Engineer: The target is a SnoaL-like domain-containing protein: MPRTPQAVFADHGNRLGTGNLDLISQNYTEDAVLITPEGVLRGRQGVKDGIGRLLADLPDADWQLTPQFAGNVLFLQWTATSATHQATDGVDTFVFRDGLISAQTVRYTLTPRTA

The starting nanobody is: QVQLQESGGGLVQPGGSLRLSCAASGFTISDYNMYWVRQAPGEGREWVSVIMRIGGRTYYADSVKGRFTIARDNVKNTLYLLMDSLKSDDTAVYYCAANRITEEDWTLKWHWGQGTQVTVSS

The two are predicted to dock like this:
Amino acid sequence: MPRTPQAVFADHGNRLGTGNLDLISQNYTEDAVLITPEGVLRGRQGVKDGIGRLLADLPDADWQLTPQFAGNVLFLQWTATSATHQATDGVDTFVFRDGLISAQTVRYTLTPRTA
Amino acid sequence: QVQLQESGGGLVQPGGSLRLSCAASGFTISDYNMYWVRQAPGEGREWVSVIMRIGGRTYYADSVKGRFTIARDNVKNTLYLLMDSLKSDDTAVYYCAANRITEEDWTLKWHWGQGTQVTVSS
Repeated sequence: MPRTPQAVFADHGNRLGTGNLDLISQNYTEDAVLITPEGVLRGRQGVKDGIGRLLADLPDADWQLTPQFAGNVLFLQWTATSATHQATDGVDTFVFRDGLISAQTVRYTLTPRTA
Repeated sequence: QVQLQESGGGLVQPGGSLRLSCAASGFTISDYNMYWVRQAPGEGREWVSVIMRIGGRTYYADSVKGRFTIARDNVKNTLYLLMDSLKSDDTAVYYCAANRITEEDWTLKWHWGQGTQVTVSS
């Protein structure tokens, strides 16, 4: 039986914490798309490229996630705080298929931390 | 209160071995992703190794593959790093770290130890 969207998303968060892009991308379908304000990144390589940029922007960050699930769709609000930068306005959509992530949108503003 | 305390660092010659320990209190290490992370003087933190909470799978940075082994002892609630074939560029402060995310708590927060110094010099 396929994993629930909730289980897939929790697994995604744990894989994201490792920083291992190969491990992270294996939670996506081979035809997944990652849609950003800068363009569309396709396939597992596209996911690695986009998530790699996110992790470079926010290394070793603490995350707070506020998910709202509706069937196979997730609306996610998030914040992330690293040693030097933060994002307080993160918004993603995830679409799940067959126990994997098949599509994701992501938008955030990277800002320096005060003090 | 979550606490991580590293020990086992020291001065060692190139080619030597050390075993680092990280004693955990206030949580069960098998419920967390457990990490070794190192920082050389004047550099950022470098991820070294992880043992995953689910399945206990291990991963290593390319710079340490085949030389370092991460392990945990769930009875003693202690994480280990076995370091063999040490090189001068392994000189760093080594930190134990932990994180996780669960369906019950959608927060990912890092917990860090104090660090233990490893110095590899002839």

All structures and outcomes here are computed predictions, and none comes from an experiment.

What does I101L do in the binder's CDR3?

Analyst: I101 rests against the target's A10, G13, N14 and L65, and its backbone hydrogen-bonds to N14. The mutant ranks lower than the start, which stays. No reliable pose emerges to show why this change in branching matters.

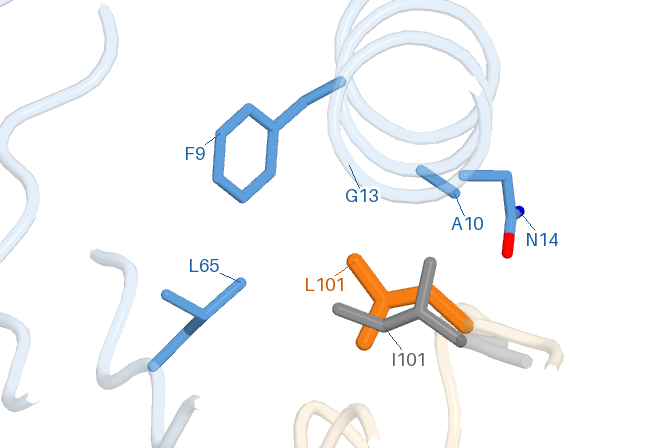
I101L near target F9, A10, G13, N14 and L65, with the old side chain gray, the new one orange and target residues blue. Throughout, dashed lines are the polar contacts of just the one model drawn; a bond that most other predictions lack is treated as absent in the text.

Engineer: And L108T, further along CDR3?

Analyst: L108 lies against target strand residue W63, and their backbones hydrogen-bond. Threonine is predicted to be very harmful. The pose is uncertain, but a shorter, polar side chain probably covers W63 poorly.

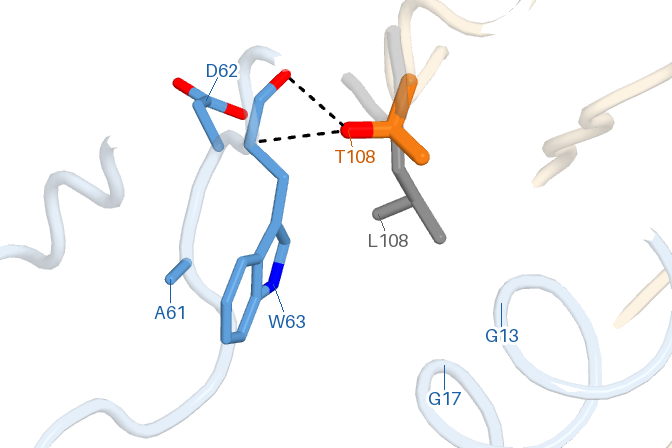
L108T near target G13, G17, A61, D62 and W63.

Engineer: What about its neighbor, K109N?

Analyst: K109 leans on the target's D62. This design ranks far lower, with no dependable pose. Asparagine may lack the reach and positive charge that suit an acidic partner.

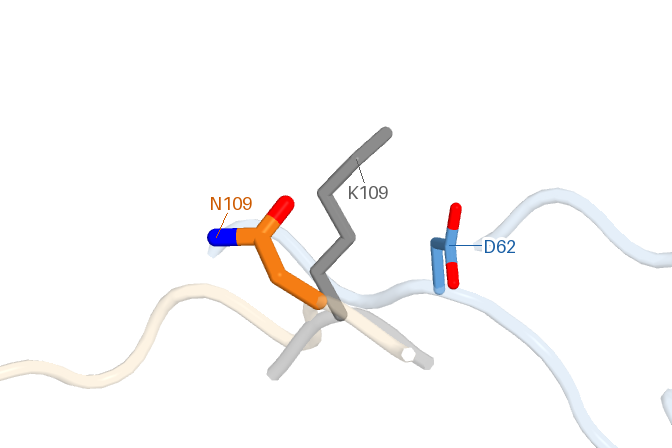
K109N laid onto the earlier design's pose, beside target D62.

Engineer: How does R53F fare in CDR2?

Analyst: R53 only grazes N14 on a target helix. The mutation is expected to enhance affinity greatly and is carried forward. F53 packs against N14, and binder E103 gains a hydrogen bond to the backbone of target A7. A flat ring plausibly settles on the helix better than a flexible, charged chain.

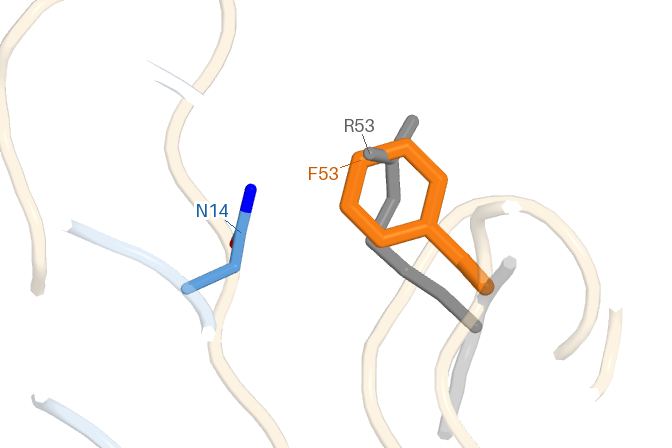
R53F beside target N14.

Engineer: What if L108F is added?

Analyst: Leucine supplies packing and a backbone hydrogen bond at target W63. Phenylalanine is computed to be favorable, making R53F/L108F the best design so far. It keeps both interactions and also reaches target G17. Taken with the threonine result, this suggests room for a large hydrophobic group between helix and strand.

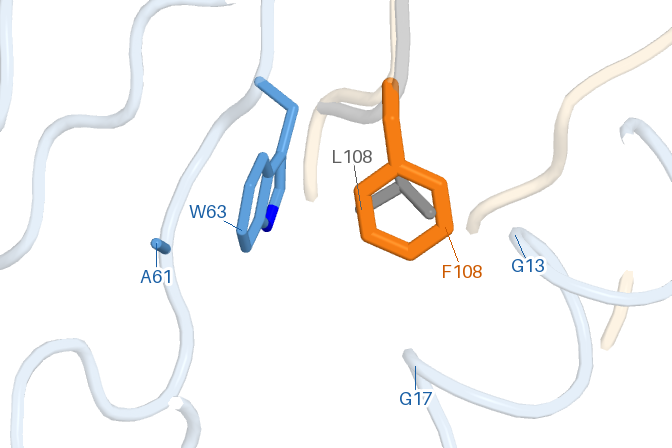
L108F near target G13, G17, A61 and W63.

Engineer: What happens with I54D in CDR2?

Analyst: I54 makes only glancing contact with target N14. Aspartate ranks far lower and finds no steady partner. Binder Y35 and E103 lose their hydrogen bonds to the target backbone at G17 and A7, and binder M52 leaves target T18. The new charge may unsettle the loop and shift the wider interface.

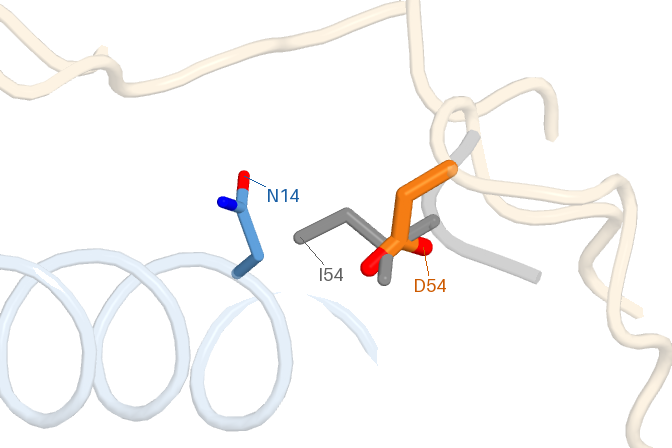
I54D beside target N14.

Engineer: And E103Y in CDR3?

Analyst: E103 sits against the target's Q6 and A7, hydrogen-bonding to the A7 backbone. Tyrosine is computed to be strongly unfavorable. The binder cannot be placed reliably, perhaps because the bulky ring cannot reproduce glutamate's polar fit.

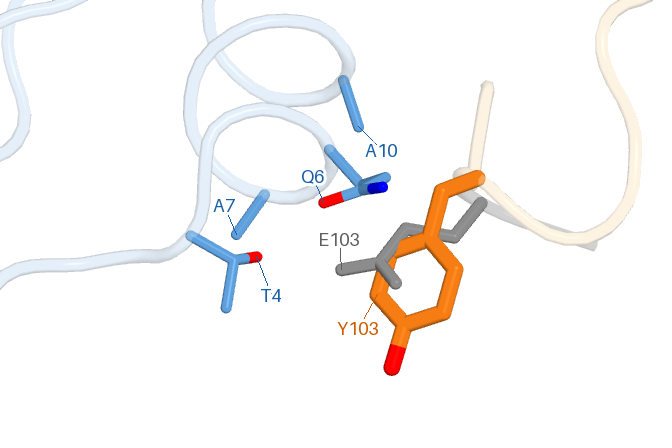
E103Y near target T4, Q6, A7 and A10.

Engineer: How does K109H compare?

Analyst: The lysine still touches target D62. Histidine is far inferior by the score, and its pose is unresolved. Like asparagine it is shorter, and it is mostly neutral, which again suggests a need for length or charge.

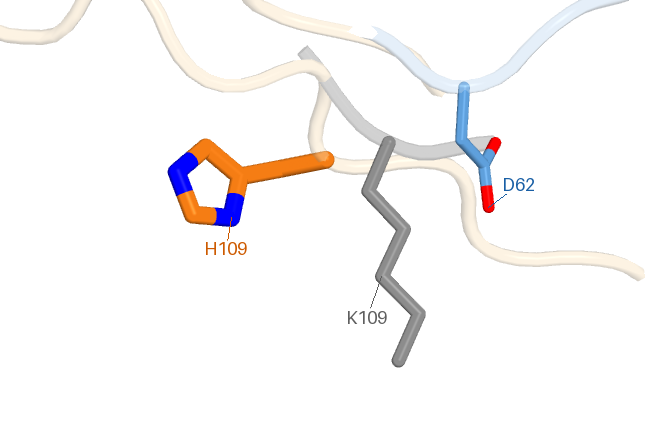
K109H laid onto the earlier design's pose, beside target D62.

Engineer: What does M52T do in CDR2?

Analyst: M52 now spans the target's N14 and T18. Threonine is expected to reduce affinity sharply. There is no trustworthy pose, though a short, branched side chain seems unlikely to bridge those helical turns.

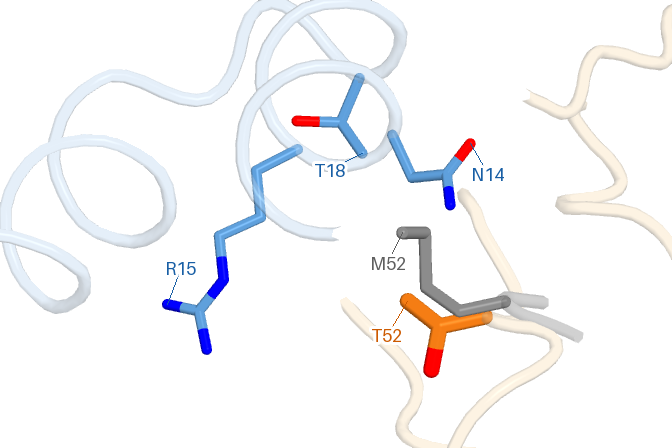
M52T near target N14, R15 and T18.

Engineer: And W110R, late in CDR3?

Analyst: W110 covers target D60, hydrogen-bonds to the A61 backbone and uses its own backbone to bond with D62. Arginine ranks lower. It still covers D60 and bonds to the target backbone at G17, D60 and A61. Binder N99 gains contacts with target N14 and G17, but binder Y35 stops packing against G17, and binder M52 trades target N14 and T18 for L23. The lost packing may outweigh the added hydrogen bonds.

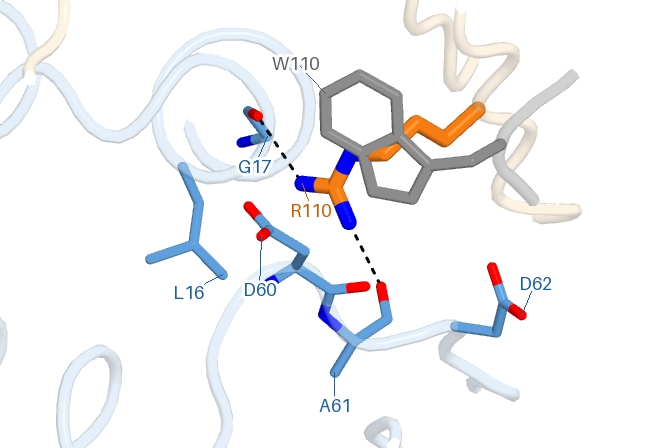
W110R near target L16, G17, D60, A61 and D62.

Engineer: What about I101L, this time on R53F/L108F?

Analyst: I101 still touches target A10, G13, N14 and L65. Here leucine is predicted to be helpful, and it is kept. It retains only the L65 packing and the backbone hydrogen bond to N14, so contacts do not explain the gain. Since it ranks lower on the starting design, its effect appears to depend on the binder's F53, F108 or both.

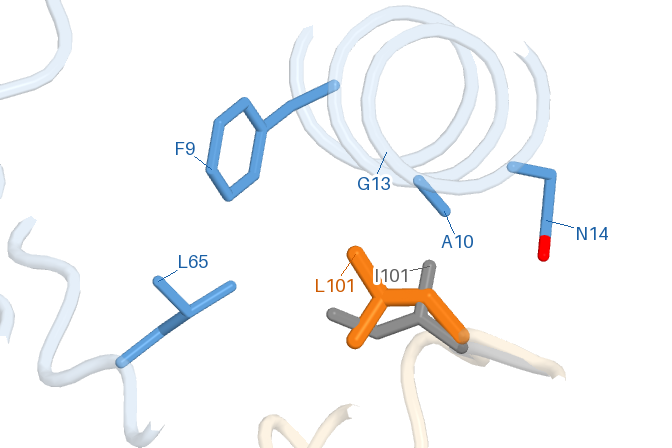
I101L near target F9, A10, G13, N14 and L65.

Engineer: From there, what does L101W do?

Analyst: L101 meets target L65 while its backbone holds N14. Tryptophan ranks far lower than the best design so far. No convincing pose results, possibly because the double ring is too large for the space beside the helix.

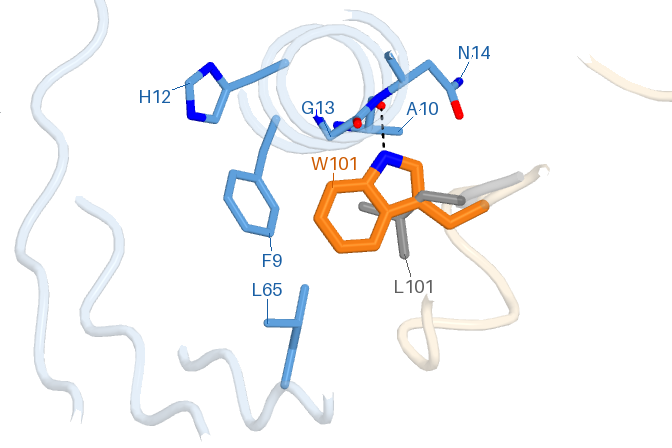
L101W near target F9, A10, H12, G13, N14 and L65.

Engineer: And T102I, next door?

Analyst: T102 just brushes target A10. Isoleucine is predicted to be very harmful and makes no lasting contact itself. Binder E103 moves from target Q6 and A7 to A10, binder W106 leaves A10, and the backbones of binder D105 and W106 bond to target Q64. Threonine may therefore help set the shape of CDR3.

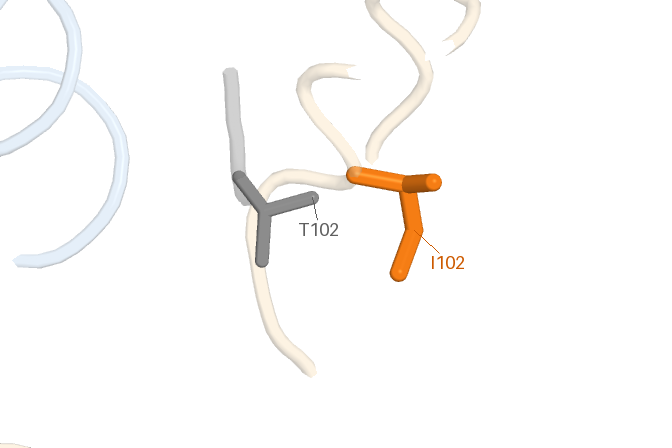
T102I with the old binder laid onto the new pose and no target residue close enough to draw.

Engineer: How does L101F fare?

Analyst: Leucine's target partners are again L65 and N14. Phenylalanine is computed to be strongly unfavorable. It keeps those contacts and adds target F9, A10 and G13, but binder T107 loses its hydrogen bond to target Q64. As with tryptophan, aromatic bulk may crowd the loop out of position.

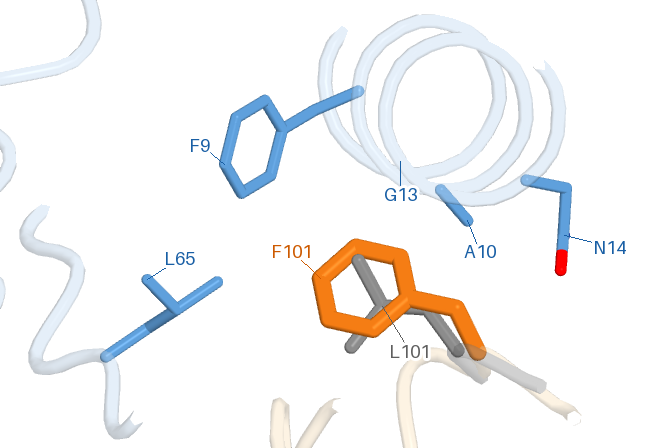
L101F near target F9, A10, G13, N14 and L65.

Engineer: What about Y59N in CDR2?

Analyst: Y59 rests on the target's L23. Asparagine is inferior by the score. It hydrogen-bonds to target N20 instead, while binder M52 and T107 gain packing against target R15 and Q64, respectively. These apparently do not replace a ring covering a hydrophobic side chain.

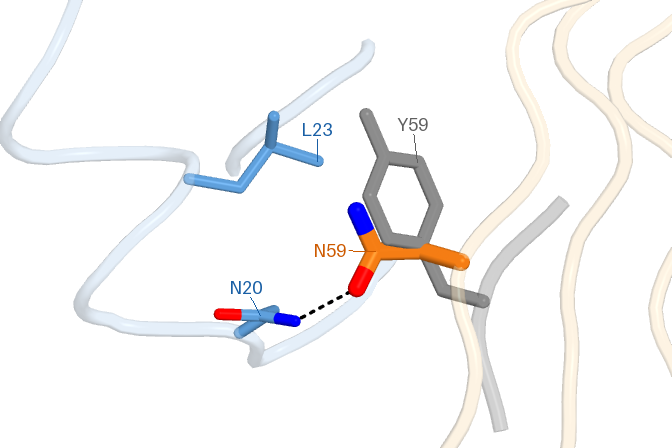
Y59N near target N20 and L23.

Engineer: And R100F in CDR3?

Analyst: R100 has only marginal contact with target N14. The design ranks far lower and lacks a reliable pose. That faint contact does not explain the drop, though arginine might support the loop's conformation.

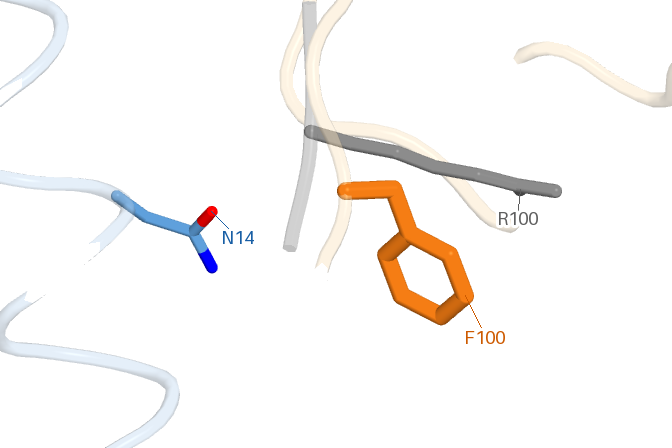
R100F beside target N14.

Engineer: What does S30R do in CDR1?

Analyst: S30 has no stable contact with the target. The mutation is predicted to be harmless, ranking about the same, and is not carried forward. Arginine finds no partner either, probably because this position lies outside the interface.

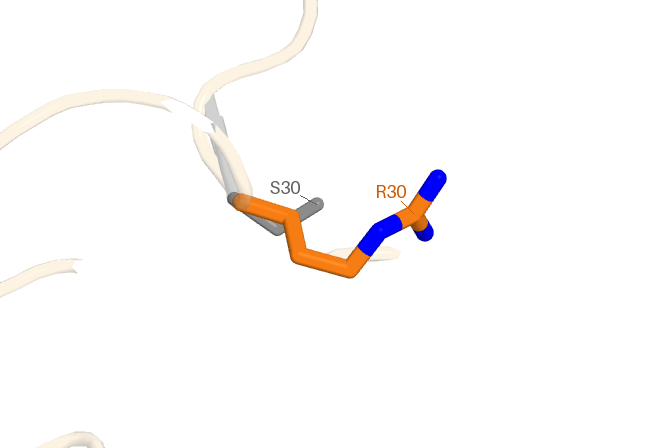
S30R, with no target residue close enough to draw.

Engineer: And T107F in CDR3?

Analyst: T107 hydrogen-bonds to Q64 on the target strand. Phenylalanine is expected to reduce affinity. It lies against target W63 and Q64, while binder L101 reaches target G13 and binder K109 forms a salt bridge with target D62. The lost hydrogen bond may matter more than these gains.

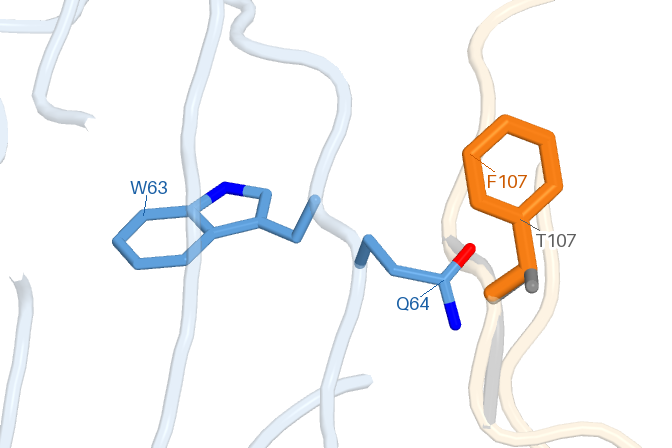
T107F near target W63 and Q64.

Engineer: Which design is best overall?

Analyst: R53F/I101L/L108F ranks far higher than the start and has a confidently predicted interface: QVQLQESGGGLVQPGGSLRLSCAASGFTISDYNMYWVRQAPGEGREWVSVIMFIGGRTYYADSVKGRFTIARDNVKNTLYLLMDSLKSDDTAVYYCAANRLTEEDWTFKWHWGQGTQVTVSS

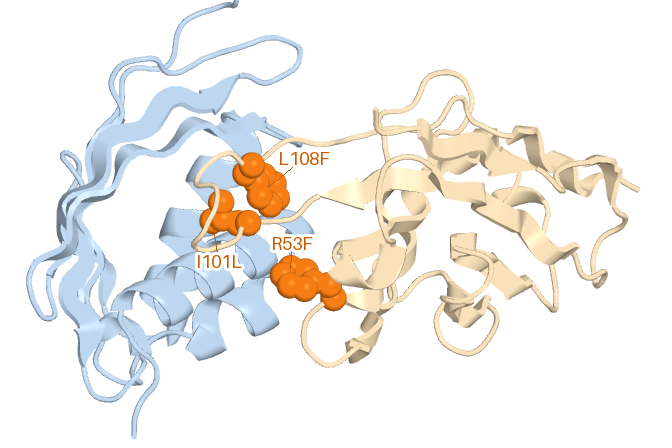
The final complex, with the target pale blue, the binder pale orange and the R53F/I101L/L108F side chains as orange spheres.

Engineer: What does this target want from a binder?

Analyst: The predictions favor a CDR3 that runs along the target's D60 to L65 stretch, with backbone hydrogen bonds from binder W106, F108 and W110. W106, which is never varied, also covers target F9, A10, L65, P67 and F69. Along this part of the binder they favor a hydrogen-bonding threonine at 107, a large hydrophobic ring at 108, a long, positive lysine at 109 and tryptophan at 110.

Facing the target's helices, they favor binder F53 on N14, M52 across N14 and T18, Y59 on L23 and E103 beside Q6 and A7. Binder position 101 suits a medium aliphatic side chain, with leucine preferred once F53 and F108 are present.

They disfavor aromatics at binder positions 100, 101, 103 and 107, shorter polar replacements at 52, 59, 108 and 109, aspartate at 54, isoleucine at 102 and arginine at 110. Even residues that hardly meet the target can matter, and added contacts often accompany a lower rank when existing packing or hydrogen bonds are lost.